Side-chain recognition between a minibinder and an archaeal GntR-type protein

The target, an archaeal HTH GntR-type domain-containing protein, has this sequence: MILITVNHNSRDPPYKQIYDQIVYSISIGNLRKGDVIPPSRILAGTLDVNYHTVNKAYQQLRENGIISLSKRRRYVVTEGNRDTRSVDEFFLKEEEIIDDAIARGLRDQEIIEAVKKILTARSKKRYGD

The starting design is an 86-residue minibinder: MSEEEYERYIRKFLKLQAAAWLNGKEPGEAFLDYLASSADRGTITVETVELAQRLAREYARKHGIDSRRVEELLRELEEIKRKAEQ

Here is the predicted structure of the unmutated complex.
């Protein structure tokens, strides 16, 4: 089972925290293609947050192609193939992150190594050490 | 998350599942499918499914739920437990 928490002292709103934790769970292999994710009403009750907060997170996950609504009205991790449009949208967002890093004085090699470290850490959790 | 936070989260999650299912609420079946998926993935333990069964019995006793309804849920959870044992 995946565990989701909400920190009310965080700068991030609760819906973003829920979104990010589901994405992280997928990135480390705790959620895989076709897996059912927690029903939004049950998750809202567990977290003591408004149902619309959870629904907002799930709608954003759905809009980004990360989850899908199945025939049985379950949210599942999307099983589809790579979407070229999603790749283009990712690169546009990544440019903003890279631009911010450069403006903060990070060198090109530092940015590259940071990305490699993140990818390595996620791969280790998916496949073990 | 601390061990205590994890245990509180899991207990609350399983109590809400039992309550929804035993009262015929819409999310009850969807939540049972989530537990089954977790068992298929090896991400839920036999001990956690046994906790779900115990919490379902406790909820039913406290709220006077019909015994046939409780036995139906316990049979579904027993199937999920068998999956978790694999």
């Amino acid at each position: 089972m995946i565990l989701i928490t909400v920190n009310h002292n965080s700068r991030d709103p609760p819906y973003k925290q829920i979104y990010d934790q589901i994405v992280y769970s997928i990135s480390i292999g705790n959620l895989r293609k076709g897996d059912v994710i927690p029903p939004s009403r049950i998750l809202a009750g567990t977290l003591d947050v408004n149902y619309h907060t959870v629904n907002k997170a799930y709608q954003q996950l759905r809009e980004n192609g990360i989850i899908s609504l199945s025939k049985r009205r379950r949210y599942v991790v999307t099983e589809g193939n790579r979407d070229t449009r999603s790749v283009d949208e990712f690169f546009l967002k990544e440019e903003e992150i890279i631009d911010d890093a450069i403006a903060r004085g990070l060198r090109d090699q530092e940015i590259i190594e940071a990305v490699k470290k993140i990818l390595t850490a996620r791969s280790k959790k998916r496949y073990g050490d | 998350m601390s061990e205590e936070e994890y245990e509180r989260y899991i207990r609350k999650f399983l109590k809400l599942q039992a309550a929804a299912w035993l009262n015929g609420k819409e999310p009850g079946e969807a939540f049972l499918d989530y537990l089954a998926s977790s068992a298929d993935r090896g991400t839920i333990t036999v001990e956690t499914v046994e906790l779900a069964q115990r919490l379902a019995r406790e909820y039913a006793r406290k709220h006077g739920i019909d015994s046939r309804r409780v036995e139906e849920l316990l049979r579904e959870l027993e199937e999920i437990k068998r999956k978790a044992e694999q």

The site combines the target's largely nonpolar N-terminus (Met1 to Thr5), a loop running through Val36 to Pro39, and a helix bearing Ile42, Gly45 and Thr46. Charged target residues, including Asp35, Asp48, Arg72 and Arg74, lie around it. The binder covers this surface mainly with its first two helices. All structures and outcomes here are computed predictions, untested by experiment. Each candidate carries one binder mutation and is compared with the baseline, the best design up to that point.

Y9L, in the first helix, leaves predicted affinity about the same. Tyr9 lies against the target's Leu3, Ile4 and Thr46 and hydrogen-bonds to the Ile4 backbone, whereas leucine reaches only Thr5. New contacts from the binder's Lys12 to the Thr46 backbone and from Phe13 to Leu3 may compensate. The starting design remains the baseline.

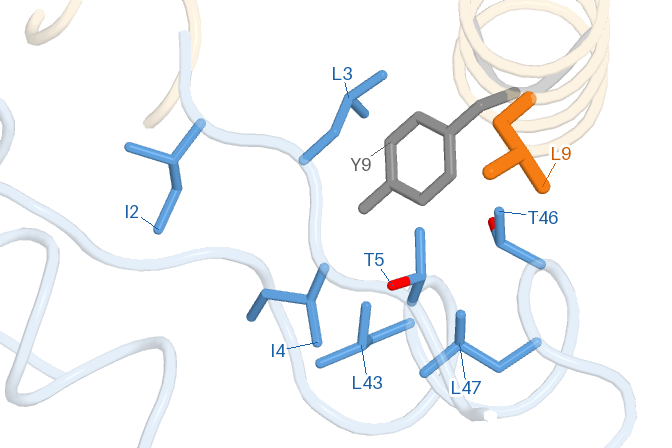
Y9L near target Leu3, Ile4, Thr5 and Thr46, with the old side chain gray, the new one orange and target residues blue. Throughout, dashed lines are the polar contacts of just the one model drawn; the text counts only contacts that most of the models share.

With P27S, predicted affinity is much higher. Pro27, early in the second helix, rests on the target's Arg41 and Ile42, and serine keeps only Ile42. Some peripheral packing is lost, but the binder's Tyr9 gains a hydrogen bond to the Ile2 backbone and Phe13 reaches Leu43. Removing the rigid proline ring may let both helices settle differently on the target. This candidate becomes the baseline.

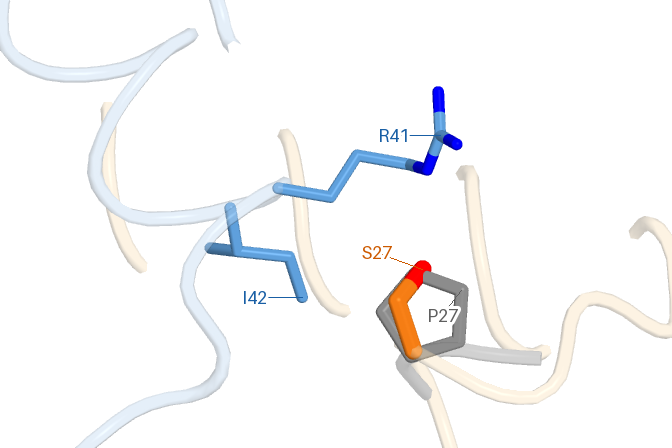
P27S beside target Arg41 and Ile42.

S38N comes out behind in the prediction. Ser38, in the second helix, has no consistent contact with the target, while asparagine touches the target's Met1. Meanwhile the binder's Ile10 leaves that methionine, and the newly gained contacts of Tyr9 and Phe13 disappear. The larger polar group may disturb the fit around the target's N-terminus, and it is not kept.

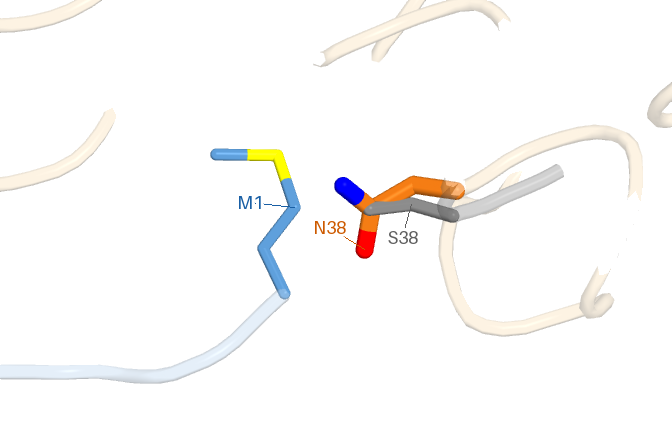
S38N next to target Met1.

Y6K is predicted to boost binding. Tyrosine and lysine both lie against the target's Leu3 from the first helix, since lysine's methylene chain can supply a nonpolar surface while its charge stays in water. The binder's Met1 also regains Thr5, and Tyr9 packs against Ile4, so the slimmer side chain may allow a closer approach. Lys6 joins Ser27 in the baseline.

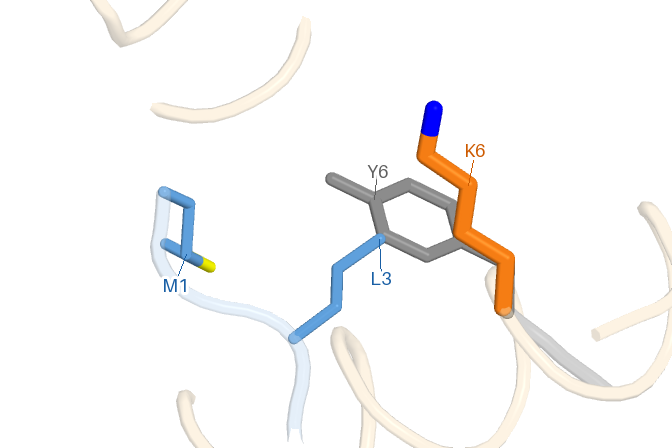
Position 6 with the Y6K mutation, alongside target Met1 and Leu3.

Q17F comes out ahead in the prediction. Both glutamine and phenylalanine only graze the target's Ile42 from the first helix, so the contacts do not account for the gain. An aromatic ring might improve the binder's own packing, though that is conjecture. The baseline now carries Lys6, Phe17 and Ser27.

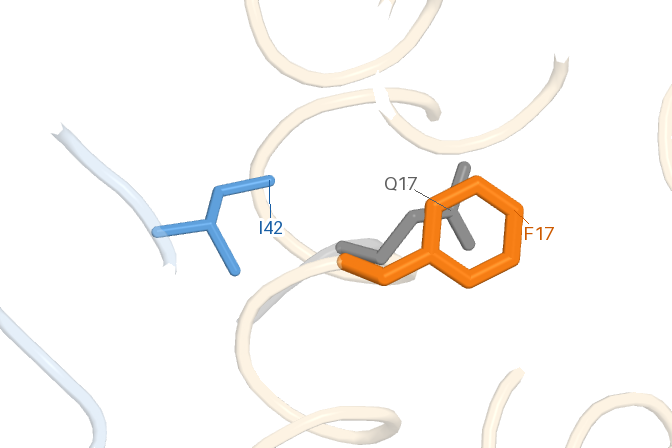
Q17F in relation to target Ile42.

T43W is expected to hurt. Thr43, in the loop after the second helix, forms a main-chain hydrogen bond with the target's Met1. Tryptophan preserves it and adds packing against the target's Met1, Leu31 and Asp35. However, the binder's Lys12 loses its bond to the Gly45 backbone, and Phe13 leaves Pro38 and Leu43. Bulk at this edge seems to shift the binder at the expense of central contacts, and Thr43 stays.

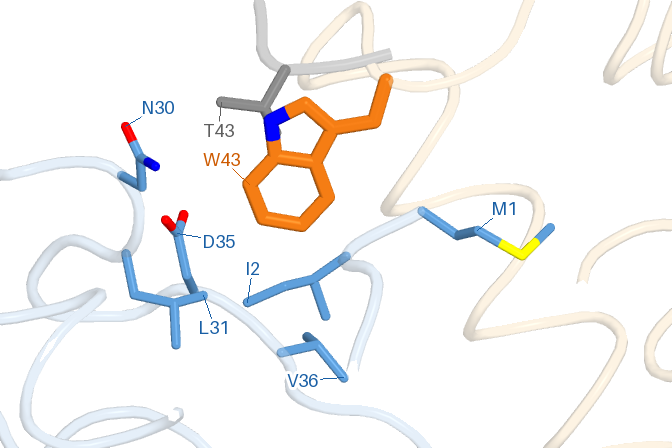
T43W among target Met1, Leu31 and Asp35.

For F13M, predicted affinity is essentially unchanged. Phe13 projects from the first helix into a largely nonpolar patch formed by the target's Met1, Pro38, Ile42, Leu43 and Thr46. Methionine retains only Met1 and Thr46, and the binder's Ile10 also loses Met1. A flexible hydrophobic chain apparently suffices despite covering less of the patch. With no gain, the baseline keeps Phe13.

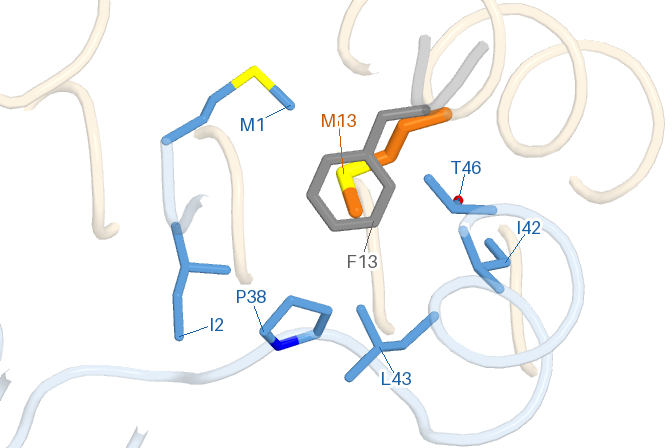
F13M with target Met1, Pro38, Ile42, Leu43 and Thr46.

Y34V comes out about level in the prediction. From the second helix, Tyr34 spans the target's Met1, Ile2, Val36, Ile37 and Pro38 and hydrogen-bonds to the Ile2 backbone. Valine holds only the Val36 to Pro38 stretch. Among other rearrangements, the binder's Tyr9 packs against Ile2 and Leu47 and Phe17 reaches Pro39, which may offset the loss. The mutation is not carried forward.

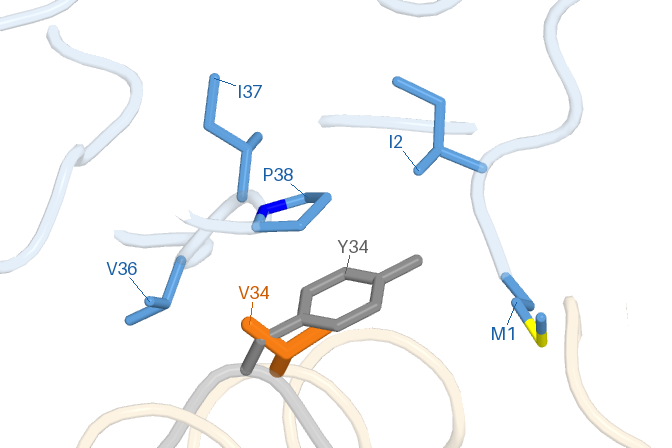
Y34V facing target Met1, Ile2 and Val36 to Pro38.

L35R is predicted to diminish binding sharply. Leu35, in the second helix, makes only marginal contact with the target's Met1, and with arginine there is no reliable model of the complex from which to read contacts. Leucine may support the binder's own core, where a long, charged side chain would be costly to bury. The baseline retains Leu35.

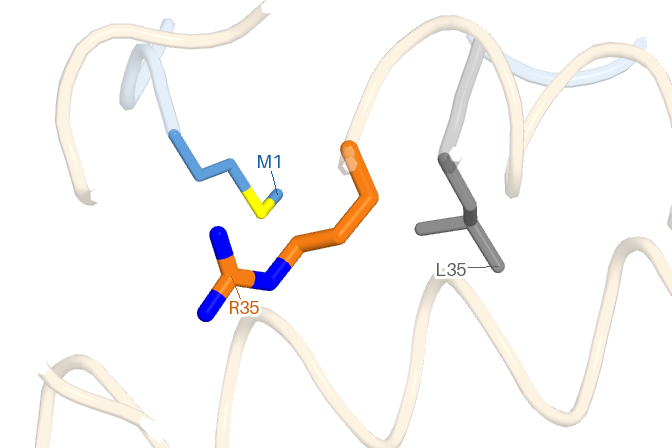
The site of L35R, near target Met1.

Predicted affinity is lower with S37I. Ser37, in the second helix, touches the target's Val36 and hydrogen-bonds to its backbone. Isoleucine keeps the packing but has no hydroxyl for the bond, and the binder's Arg41 also loses its packing against Arg32. A small polar group probably suits this exposed stretch of backbone better than extra hydrocarbon, and Ser37 remains.

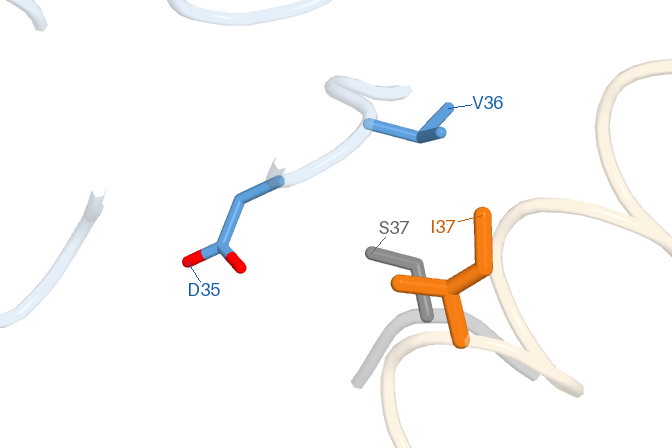
S37I beside target Asp35 and Val36.

E29G makes little difference to predicted binding. Glu29, in the second helix, only brushes the target's Arg74, as does glycine. Despite the opposite charges, the glutamate forms no steady salt bridge, so there seems little to lose by removing it. The baseline is unchanged.

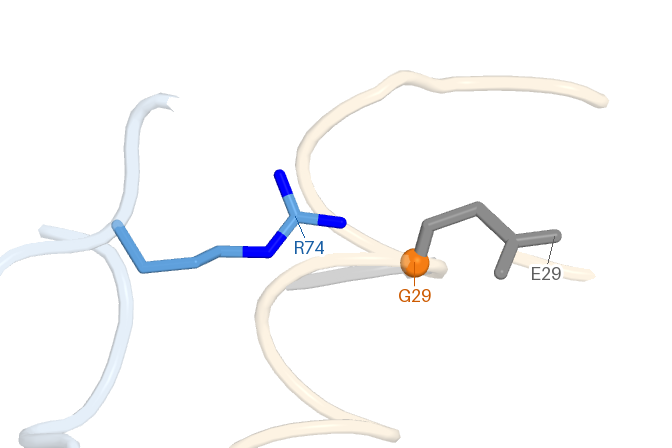
E29G near target Arg74.

E29D likewise leaves predicted affinity where it was. Aspartate preserves the charge on a shorter side chain and remains at the fringe of the target's Arg74. Together with the glycine result, this suggests that position 29 contributes little to recognition. Glu29 is retained.

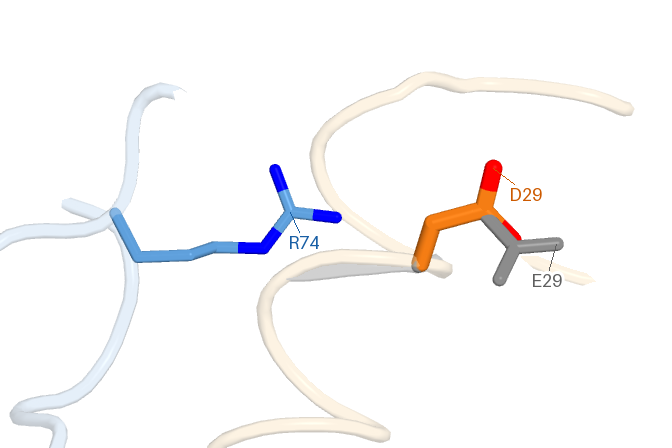
E29D near target Arg74.

Y34F is expected neither to help nor to hurt. Phenylalanine keeps tyrosine's packing against the target's Met1, Ile2 and Val36 to Pro38, but cannot hydrogen-bond to the Ile2 backbone. The binder's Tyr9 also loses its bond to Ile2, while Thr43 gains one to the target's Met1. Since valine is tolerated too, the Tyr34 hydroxyl appears dispensable. The baseline stands.

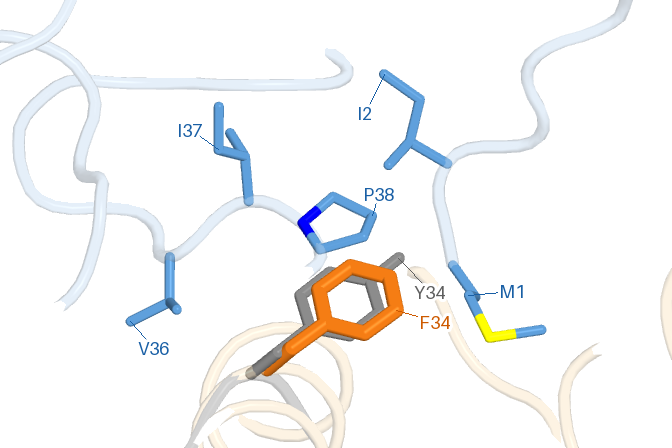
Y34F against target Met1, Ile2, Val36, Ile37 and Pro38.

With I10A, predicted affinity holds roughly steady. Ile10, in the first helix, leans on the target's Met1, which alanine scarcely reaches. The binder's Thr48 comes into contact with that methionine and may make up for the smaller side chain. Ile10 stays in the baseline.

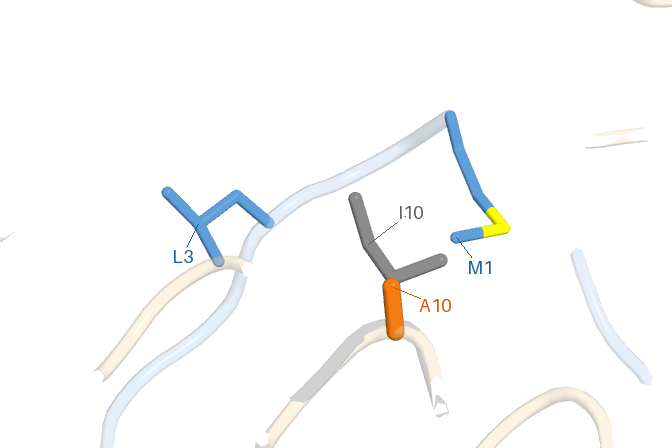
I10A beside target Met1 and Leu3.

A30W falls behind in the prediction. Ala30, in the second helix, sits against the target's Pro39 and Arg74, and tryptophan extends to Pro38 and Arg73 as well. But the salt bridge from the binder's Glu26 to Arg74 is lost, as are the contacts of Phe13 with Leu43 and Leu16 with Thr46. Although Tyr9 and Leu16 find new partners, the indole is probably too large to fit without displacing its neighbors. Ala30 is kept.

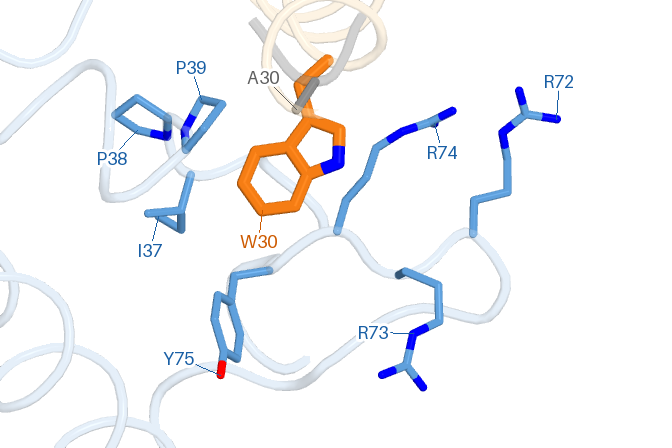
A30W among target Pro38, Pro39, Arg73 and Arg74.

K6R gives much the same predicted affinity as the baseline. Arginine lies against the target's Leu3 just as lysine does. Both offer a flexible aliphatic stem with a positive tip, which may explain why they are interchangeable here. Lys6 is retained.

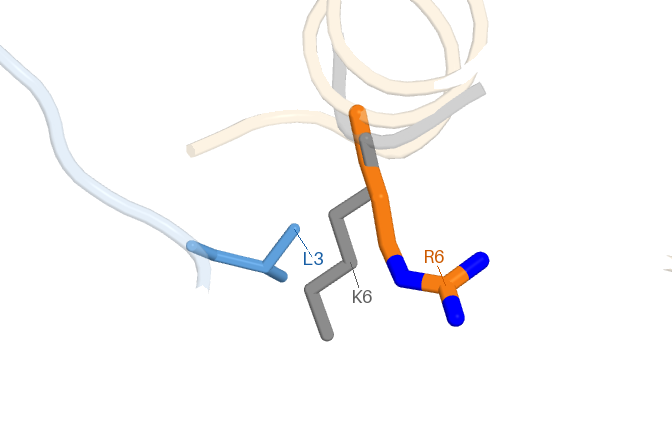
K6R next to target Leu3.

The best design overall combines P27S, Y6K and Q17F. It comes out far ahead of the starting design in the prediction, with a confidently modelled interface, and its sequence is: MSEEEKERYIRKFLKLFAAAWLNGKESGEAFLDYLASSADRGTITVETVELAQRLAREYARKHGIDSRRVEELLRELEEIKRKAEQ

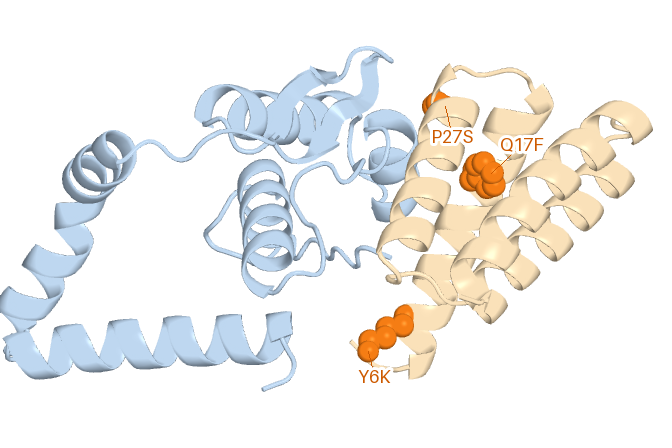
The final complex, with the target pale blue, the binder pale orange and the side chains changed by Y6K, Q17F and P27S as orange spheres.

For this target, the predictions favor a nonpolar center edged with polar contacts. Binder positions 9, 13, 16, 31 and 34 cover the target's N-terminus and its surface from Val36 to Thr46. Hydrophobic side chains suit this center, with some latitude: leucine at 9, methionine at 13, and valine or phenylalanine at 34 are each tolerated singly. Around it, the binder's Lys12 pairs with Asp48, Glu26 with Arg74, Asp33 with Arg72 and Arg74, and Arg41 with Asp35, although none of these binder residues is varied to test its worth.

The predictions also favor serine over proline at 27, lysine or arginine at 6, phenylalanine over glutamine at 17, and a small hydrogen-bonding side chain at 37. Positions 10 and 29 tolerate smaller residues. They disfavor arginine in place of Leu35 above all, along with tryptophan at 30 or 43 and asparagine at 38. At those last three positions, a larger side chain touches more of the target, yet displaces contacts elsewhere and lowers predicted affinity.